# Shaping an antibody interface against VacJ

The target is VacJ from Burkholderiales: MPVEPRFIANRVVAIVVPKAPFVTWINSVDSAPGMALTLEQASENANAFLVPASGSDPDAAAKRWLQKHWQVIFERMLEDWYVDERLWPQGRTLKLFKEWCEIRMHSIVLDCAEAPISYED

The starting antibody Fv, numbered sequentially along each chain, is: VH: EVQLVQSGAEVKKPGSSVKVSCKASGGSTINLRFSWVRQAPGQGLEWMGVIVVFNGKTDYAQKFQGRVTITADESTSTAYMELSSLRSEDTAVYYCARVGQYGGSFQMEYWGQGTLVTVSS VL: NFMLTQPHSVSESPGKTVTISCTRSSGSIIFGNVQWYQQRPGSAPTTVIYRGDQRPSGVPDRFSGSIDSSSNSASLTISGLKTEDEADYYCQSTSRSSFKSVFGGGTKLTVL

The two are predicted to dock like this:
Amino acid sequence: MPVEPRFIANRVVAIVVPKAPFVTWINSVDSAPGMALTLEQASENANAFLVPASGSDPDAAAKRWLQKHWQVIFERMLEDWYVDERLWPQGRTLKLFKEWCEIRMHSIVLDCAEAPISYED
Amino acid sequence: EVQLVQSGAEVKKPGSSVKVSCKASGGSTINLRFSWVRQAPGQGLEWMGVIVVFNGKTDYAQKFQGRVTITADESTSTAYMELSSLRSEDTAVYYCARVGQYGGSFQMEYWGQGTLVTVSS
Amino acid sequence: NFMLTQPHSVSESPGKTVTISCTRSSGSIIFGNVQWYQQRPGSAPTTVIYRGDQRPSGVPDRFSGSIDSSSNSASLTISGLKTEDEADYYCQSTSRSSFKSVFGGGTKLTVL
């Protein structure tokens, strides 16, 4: 059966990409030779987050959600590099998150599948 | 250079338990995670489980759930694998492997020399 | 949970090219989550490809990795085959949500 893309009415995609301060932190935690990452290498598999968004202005709704829940996103980004939370930056704020991560919001999200989204637990 | 050194070969009777050790030396001690992989004679590699050293969190292949226990000692960079209720089909070489440094890495980057466990009546 | 399926054996002549497939049974195969290991008799495995197409230092560029999303499979390609390439080869992937790893059944490469 042909698959026609369908607009997702209640989600915005946030693509979260490390910025230079994030990469500096990754490299500062372990300075072993040959372990240094470039910004390009760190950005190759940027995470995509489905952010709740509803109502007449999905962009504004997604931004409000992000302002309230940025911590879970930042922690997932940090965990991709170091699972030991003792190594994470202390005193994390929304400002620090935005300084360390570029957040690319896409409010037009098209689903090419008929099957429901499934989750790995 | 990173080395993983495992404990020596063991001969066990059915119904008993075996505990194999794996000590990491050299290289980074950051973000240590160890996997255990076994290989029966003439057979392929079989993943058994993994441990995150700093907090002791484990995950096991369903086949071994209830019989395998993986532990670690952060201060000595040593992982242990204990397999209980041994059967003759548990005769295999048991490898430890260090998972790649970064949390998002899935590579078995370094391997121990293997430990032959023979289960015979 | 998923399985990775490999051909049991492949053979080819020195100087030729061989491709070893690795097909994922459920869920999408993810390019950056495929590793390939070489194992010679009596030795521990060593990595020849990680993250789908990356070679560790010392692995020659005649080893390459690729993915085919339509068949839900990854491939290890070895060009310019040498007799020392005769070994068992395993693909491996890890569930991102649980860190559970899965190995393929292994492929014996014979260089005739």

All structures and outcomes here are computational, so a prediction rather than an experiment settles each comparison.

## The first two VH loops

What happens when VH Ile30 to Leu, in CDR-H1, is paired with VH Phe54 to Tyr, in CDR-H2? The mutant is predicted to bind better and becomes the reference, the design that later mutants build on and are compared with. The starting Fv has no reliable placement on VacJ. Now VH Leu30 rests against target Val29 and Leu87, while VH Tyr54 lies along target Val83, Asp84 and Arg86 and hydrogen bonds to the backbone of Val83 and Glu85. Tyrosine's added hydroxyl may help, though either substitution could be responsible.

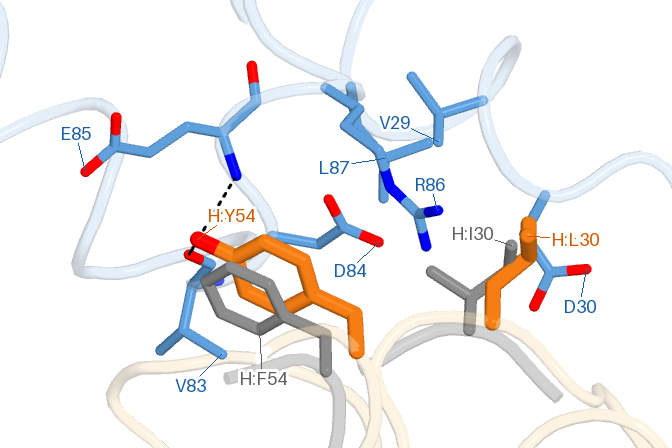
VH Ile30 to Leu and VH Phe54 to Tyr near target Val29 and Val83 through Leu87, with old side chains gray, new ones orange and target residues blue. Dashes in these pictures mark polar contacts in a single prediction; the text goes by what most predictions agree on, which may be fewer bonds.

How does VH Asn31 to Leu fare? It is predicted to diminish binding. The asparagine contacts target Tyr82 and hydrogen bonds to the backbone of Trp81, Val83 and Asp84. Leucine is similar in size but has no amide to make those bonds, which may be why the Fv's placement becomes uncertain.

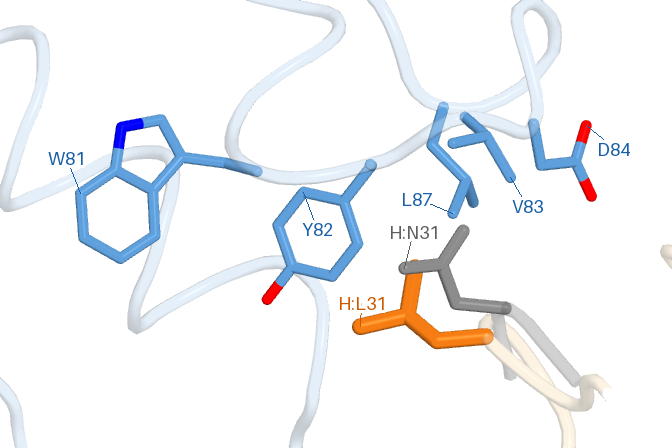
VH Asn31 to Leu, overlaid on the reference pose, beside target Trp81 through Asp84.

What about VH Tyr54 to Val with VL Arg96 to Glu, in CDR-L3? This mutant is expected to be a much weaker binder, and it has no dependable pose. Valine probably cannot span target Val83 through Arg86 as tyrosine does. VL Arg96 only grazes target Arg76 and Glu120, but reversing its charge could also contribute.

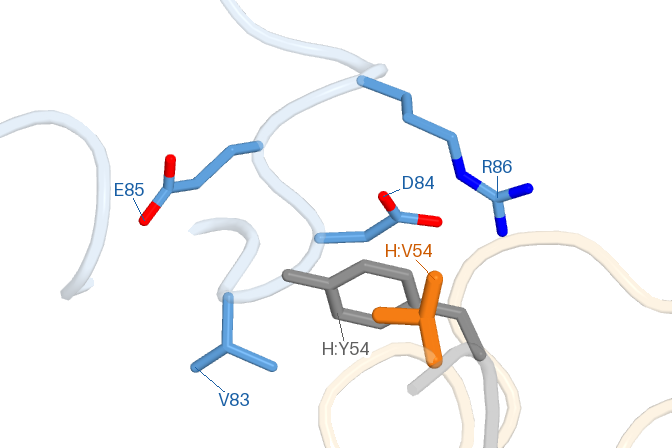
VH Tyr54 to Val beside target Val83 through Arg86.

## The CDR-H3 backbone

What does VH Gly103 to Gln do? The modelled interaction gets weaker. The glycine pairs its backbone with those of target Asp80 and Trp81, whereas the mutant cannot be placed with confidence. Such a close approach may leave little room for a side chain.

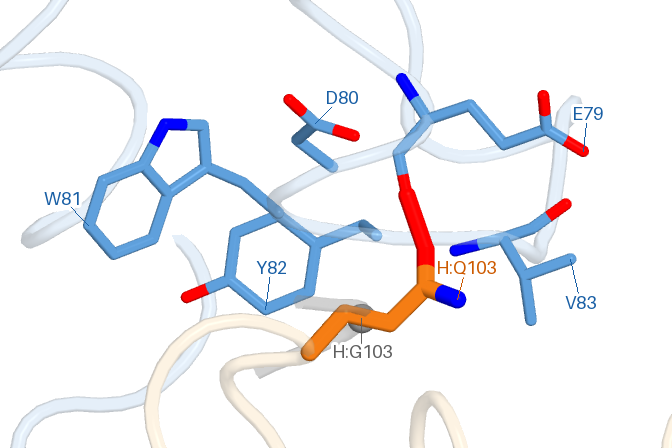
VH Gly103 to Gln beside target Glu79 through Val83.

And VH Gln101 to Tyr together with VH Gly103 to Leu? The pair underperforms badly in silico. In the reference, VH Gln101 hydrogen bonds to target Asp30 and VH Gly103 holds the target backbone, but no clear pose emerges for the mutant. Crowding at the glycine's position is again plausible, although the bulky tyrosine may share the blame.

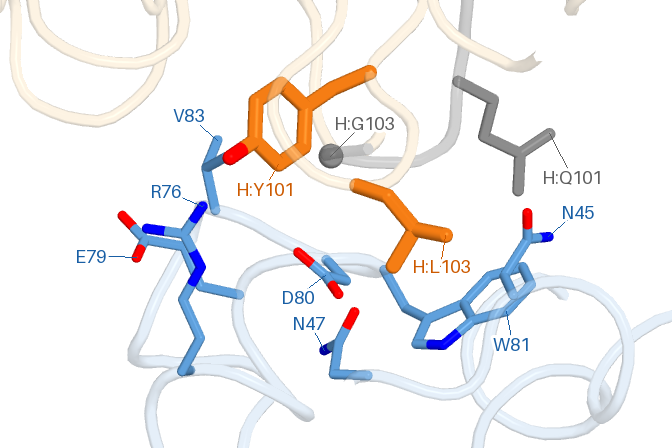
VH Gln101 to Tyr and VH Gly103 to Leu, overlaid on the reference pose, near target Glu79, Asp80 and Trp81.

## CDR-L3 and neighboring CDR-H3

What comes of combining VL Ser95 to Gly, VL Arg96 to Leu and VL Phe99 to Tyr? Together they are predicted to boost binding greatly, and this mutant becomes the reference. The old residues only brush the target, as VL Gly95 still does. However, the backbone of VL Leu96 now hydrogen bonds to target Arg76 and Glu120, and VL Tyr99 sits against target Glu79 and Val83, hydrogen bonding to the glutamate.

The heavy chain's contacts shift too. VH Gln101 gains bonds to the backbone of target Glu79 and Asp80, while CDR-H1 gives up contacts with target Val29, Asp30 and Trp81. This suggests that the Fv settles differently, and no single substitution can claim the gain.

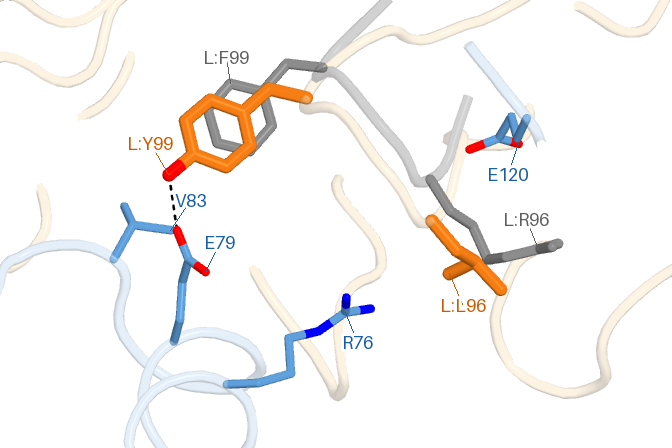
VL Arg96 to Leu and VL Phe99 to Tyr with target Arg76, Glu79, Val83 and Glu120.

How does the interface respond to VH Gly100 to Arg? The mutant is predicted to bind worse. The glycine has no consistent partner, and arginine adds a salt bridge to target Asp30. Yet VH Arg33, VH Phe106 and VL Tyr99 all lose touch with target Val83, so the new charge pair seems to come at the expense of more useful packing.

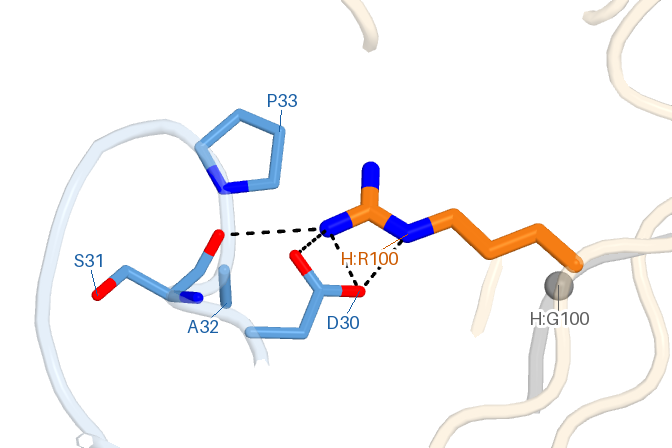
VH Gly100 to Arg near target Asp30 through Pro33.

What is the effect of VL Ser97 to His? Predicted binding falls sharply. Serine lies against target Glu120 and bonds to it through its backbone, whereas histidine bonds to target Asp80 instead. VH contacts with target Val83 and Asp84 also disappear, hinting that the larger ring displaces the Fv.

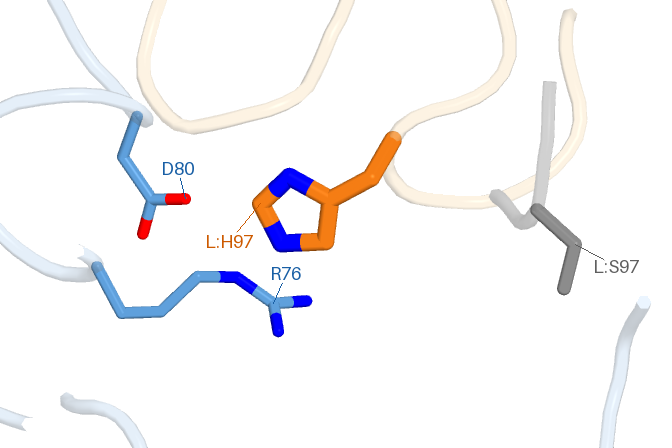
VL Ser97 to His near target Arg76 and Asp80, with the reference overlaid on the mutant's pose.

## Around target Glu79 to Leu87

Where do VH Leu30 to Arg and VH Gln101 to His lead? They give a far weaker modelled interaction. Arginine keeps leucine's contact with target Leu87 and adds a bond to the Val29 backbone. Histidine still touches target Asp80 and Trp81, but lacks glutamine's bonds to the backbone of Glu79, Asp80 and Val83. That loss is a likely cause, though the pairing leaves it unproven.

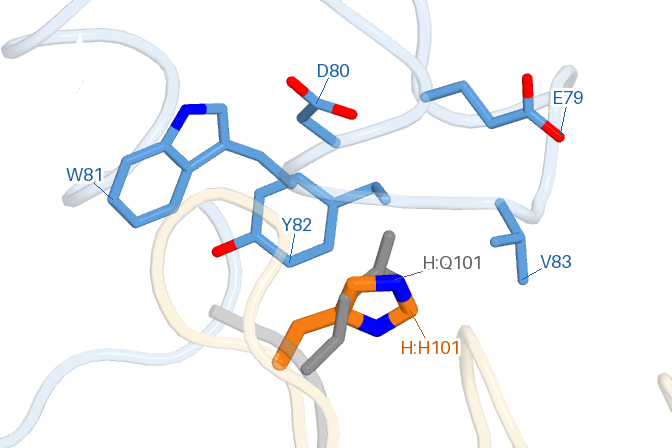
VH Gln101 to His beside target Glu79 through Val83.

What if VH Asn31 to Leu is combined with VL Gly95 to Lys? This mutant is predicted to bind much worse. Leucine touches target Leu87 but gives up asparagine's bonds to the Val83 and Asp84 backbone. Lysine makes fuller contact with target Glu120 than glycine does, while VL Tyr99 loses its bond to target Glu79. The result fits the earlier sign that the asparagine's amide matters.

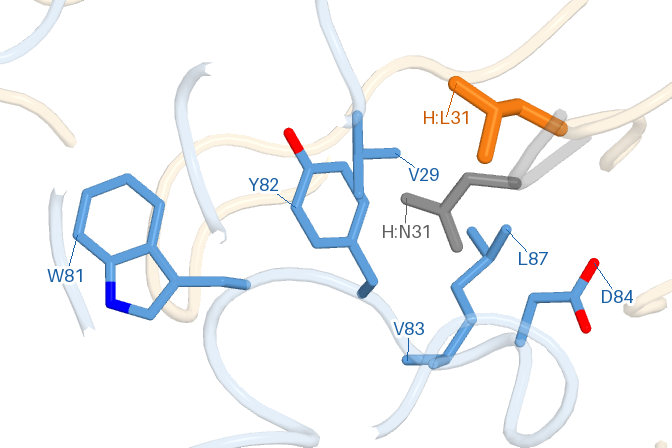
VH Asn31 to Leu with target Tyr82, Val83, Asp84 and Leu87.

How do VH Tyr102 to Phe, VL Gly95 to Tyr and VL Tyr99 to Arg perform together? The combination underperforms in silico. VH Phe102 stays on target Trp81 but trades Leu37 for Ile26 and Tyr82. VL Tyr95 leans on target Glu120, and VL Arg99 forms a salt bridge with target Glu79 without covering Val83. VH Gln101 also loses its hold on target Trp81 and Val83, so the new contacts apparently fail to repay the losses.

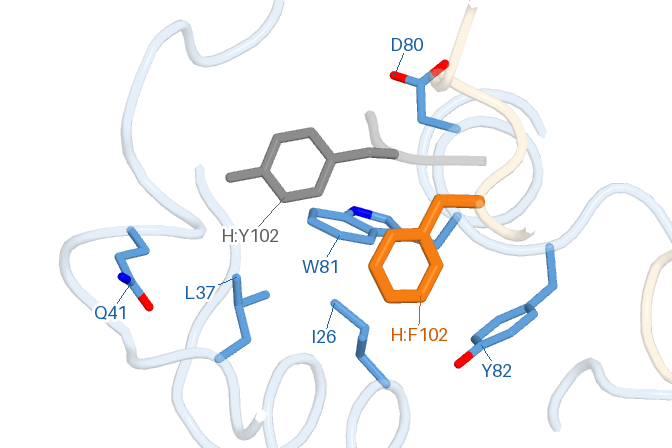
VH Tyr102 to Phe among target Ile26, Leu37, Trp81 and Tyr82.

What does VL Tyr99 to Leu do on its own? It is predicted to diminish binding severely. Tyrosine reaches both Glu79 and Val83 on the target, while leucine finds no lasting contact. VH Gln101 and VH Phe106 lose contacts with target Val83 as well. A hydrophobic side chain seems insufficient here without tyrosine's reach and polar tip.

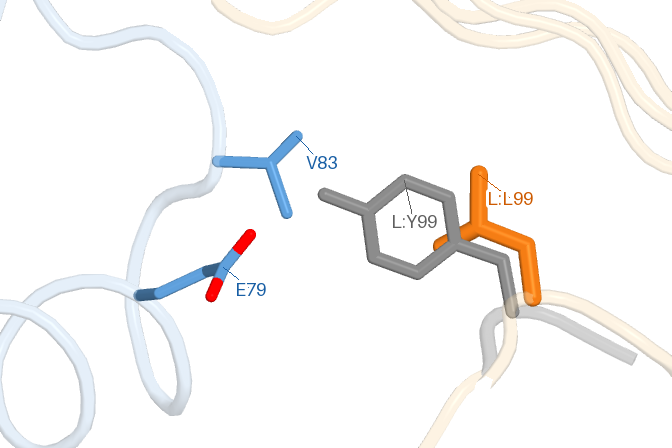
VL Tyr99 to Leu beside target Glu79 and Val83.

What about VH Arg33 to Ile, in CDR-H1? The mutant outperforms the reference in silico and replaces it. Both side chains touch target Val83, but compact, nonpolar isoleucine is plausibly a better partner for valine than a long, charged arginine. VH Gln101 also shifts some packing from target Asp80 to Val83. The gain comes despite framework VH Glu74 approaching the similarly charged target Asp84.

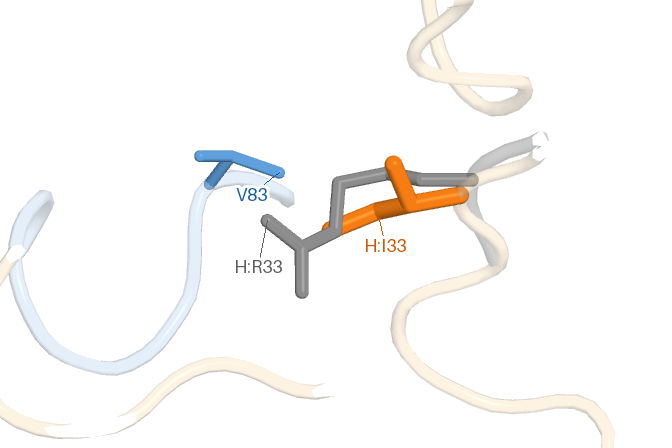
VH Arg33 to Ile beside target Val83.

## The tips of CDR-H3 and CDR-L3

What follows from VH Gly103 to Tyr, VL Ser97 to Arg and VL Ser98 to Arg? The mutant is expected to be a far weaker binder. Tyrosine reaches target Leu37 and Trp81 but forfeits glycine's backbone bond to Asp80. VL Arg97 loses the bond to target Glu120 and only skims Asp121, while VL Arg98 puts positive charge near target Arg76. The salt bridge from VL Arg24 to target Glu120 also goes, leaving several possible causes.

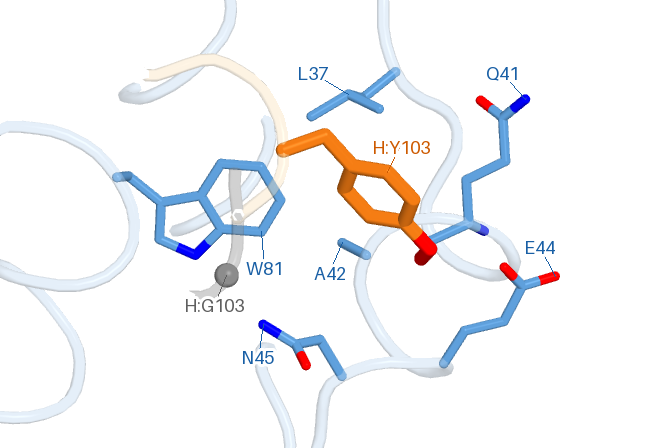
VH Gly103 to Tyr near target Leu37 and Trp81, with the reference overlaid on the mutant's pose.

How does a mutant carrying VH Gly104 to His, VL Leu96 to Lys and VL Tyr99 to Val compare? It is predicted to bind worse. Histidine exchanges glycine's backbone bond with target Asp80 for a bond to Asn47. Lysine keeps the backbone bond to target Glu120 but not Arg76, and valine makes no stable contact. The contacts do not explain why this costs less than VL Tyr99 to Leu alone.

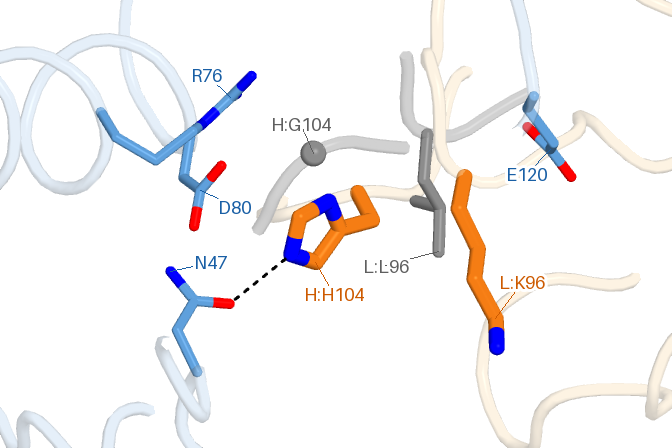
VH Gly104 to His and VL Leu96 to Lys with target Asn47, Arg76, Asp80 and Glu120.

## The whole interface

The best design carries VH Leu30, Ile33 and Tyr54 with VL Gly95, Leu96 and Tyr99, and is predicted to bind far better than the start, with a confidently modelled interface. Its sequence is: VH: EVQLVQSGAEVKKPGSSVKVSCKASGGSTLNLIFSWVRQAPGQGLEWMGVIVVYNGKTDYAQKFQGRVTITADESTSTAYMELSSLRSEDTAVYYCARVGQYGGSFQMEYWGQGTLVTVSS VL: NFMLTQPHSVSESPGKTVTISCTRSSGSIIFGNVQWYQQRPGSAPTTVIYRGDQRPSGVPDRFSGSIDSSSNSASLTISGLKTEDEADYYCQSTGLSSYKSVFGGGTKLTVL

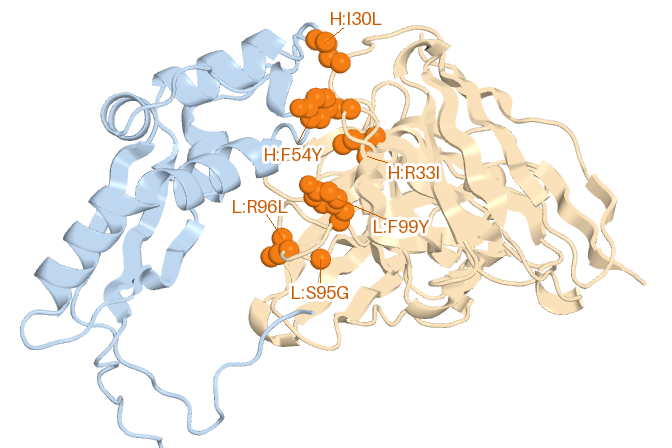
The final complex, with VacJ pale blue, the Fv pale orange and side chains that differ from the start as orange spheres.

The predictions favor a binder that hydrogen bonds to the target backbone from Glu79 to Asp84 and surrounds Val83 with nonpolar surface. The amides of VH Asn31 and Gln101 supply those bonds, along with the backbones of VH Gly103 and Gly104. VH Ile33, Val52 and Phe106 provide the packing, joined by VL Tyr99, which also bonds to target Glu79. At the edges, the favored design puts nonpolar VH Leu30 on target Leu87, aromatic VH Tyr54 along target Asp84 to Arg86, and the backbones of VL Leu96 and small VL Ser97 against target Glu120.

The predictions disfavor bulk at the CDR-H3 glycines or VL Ser97, removal of either amide, and aliphatic replacements for VL Tyr99. Although the site is acidic, an added salt bridge does not appear to pay when it costs contact with target Val83.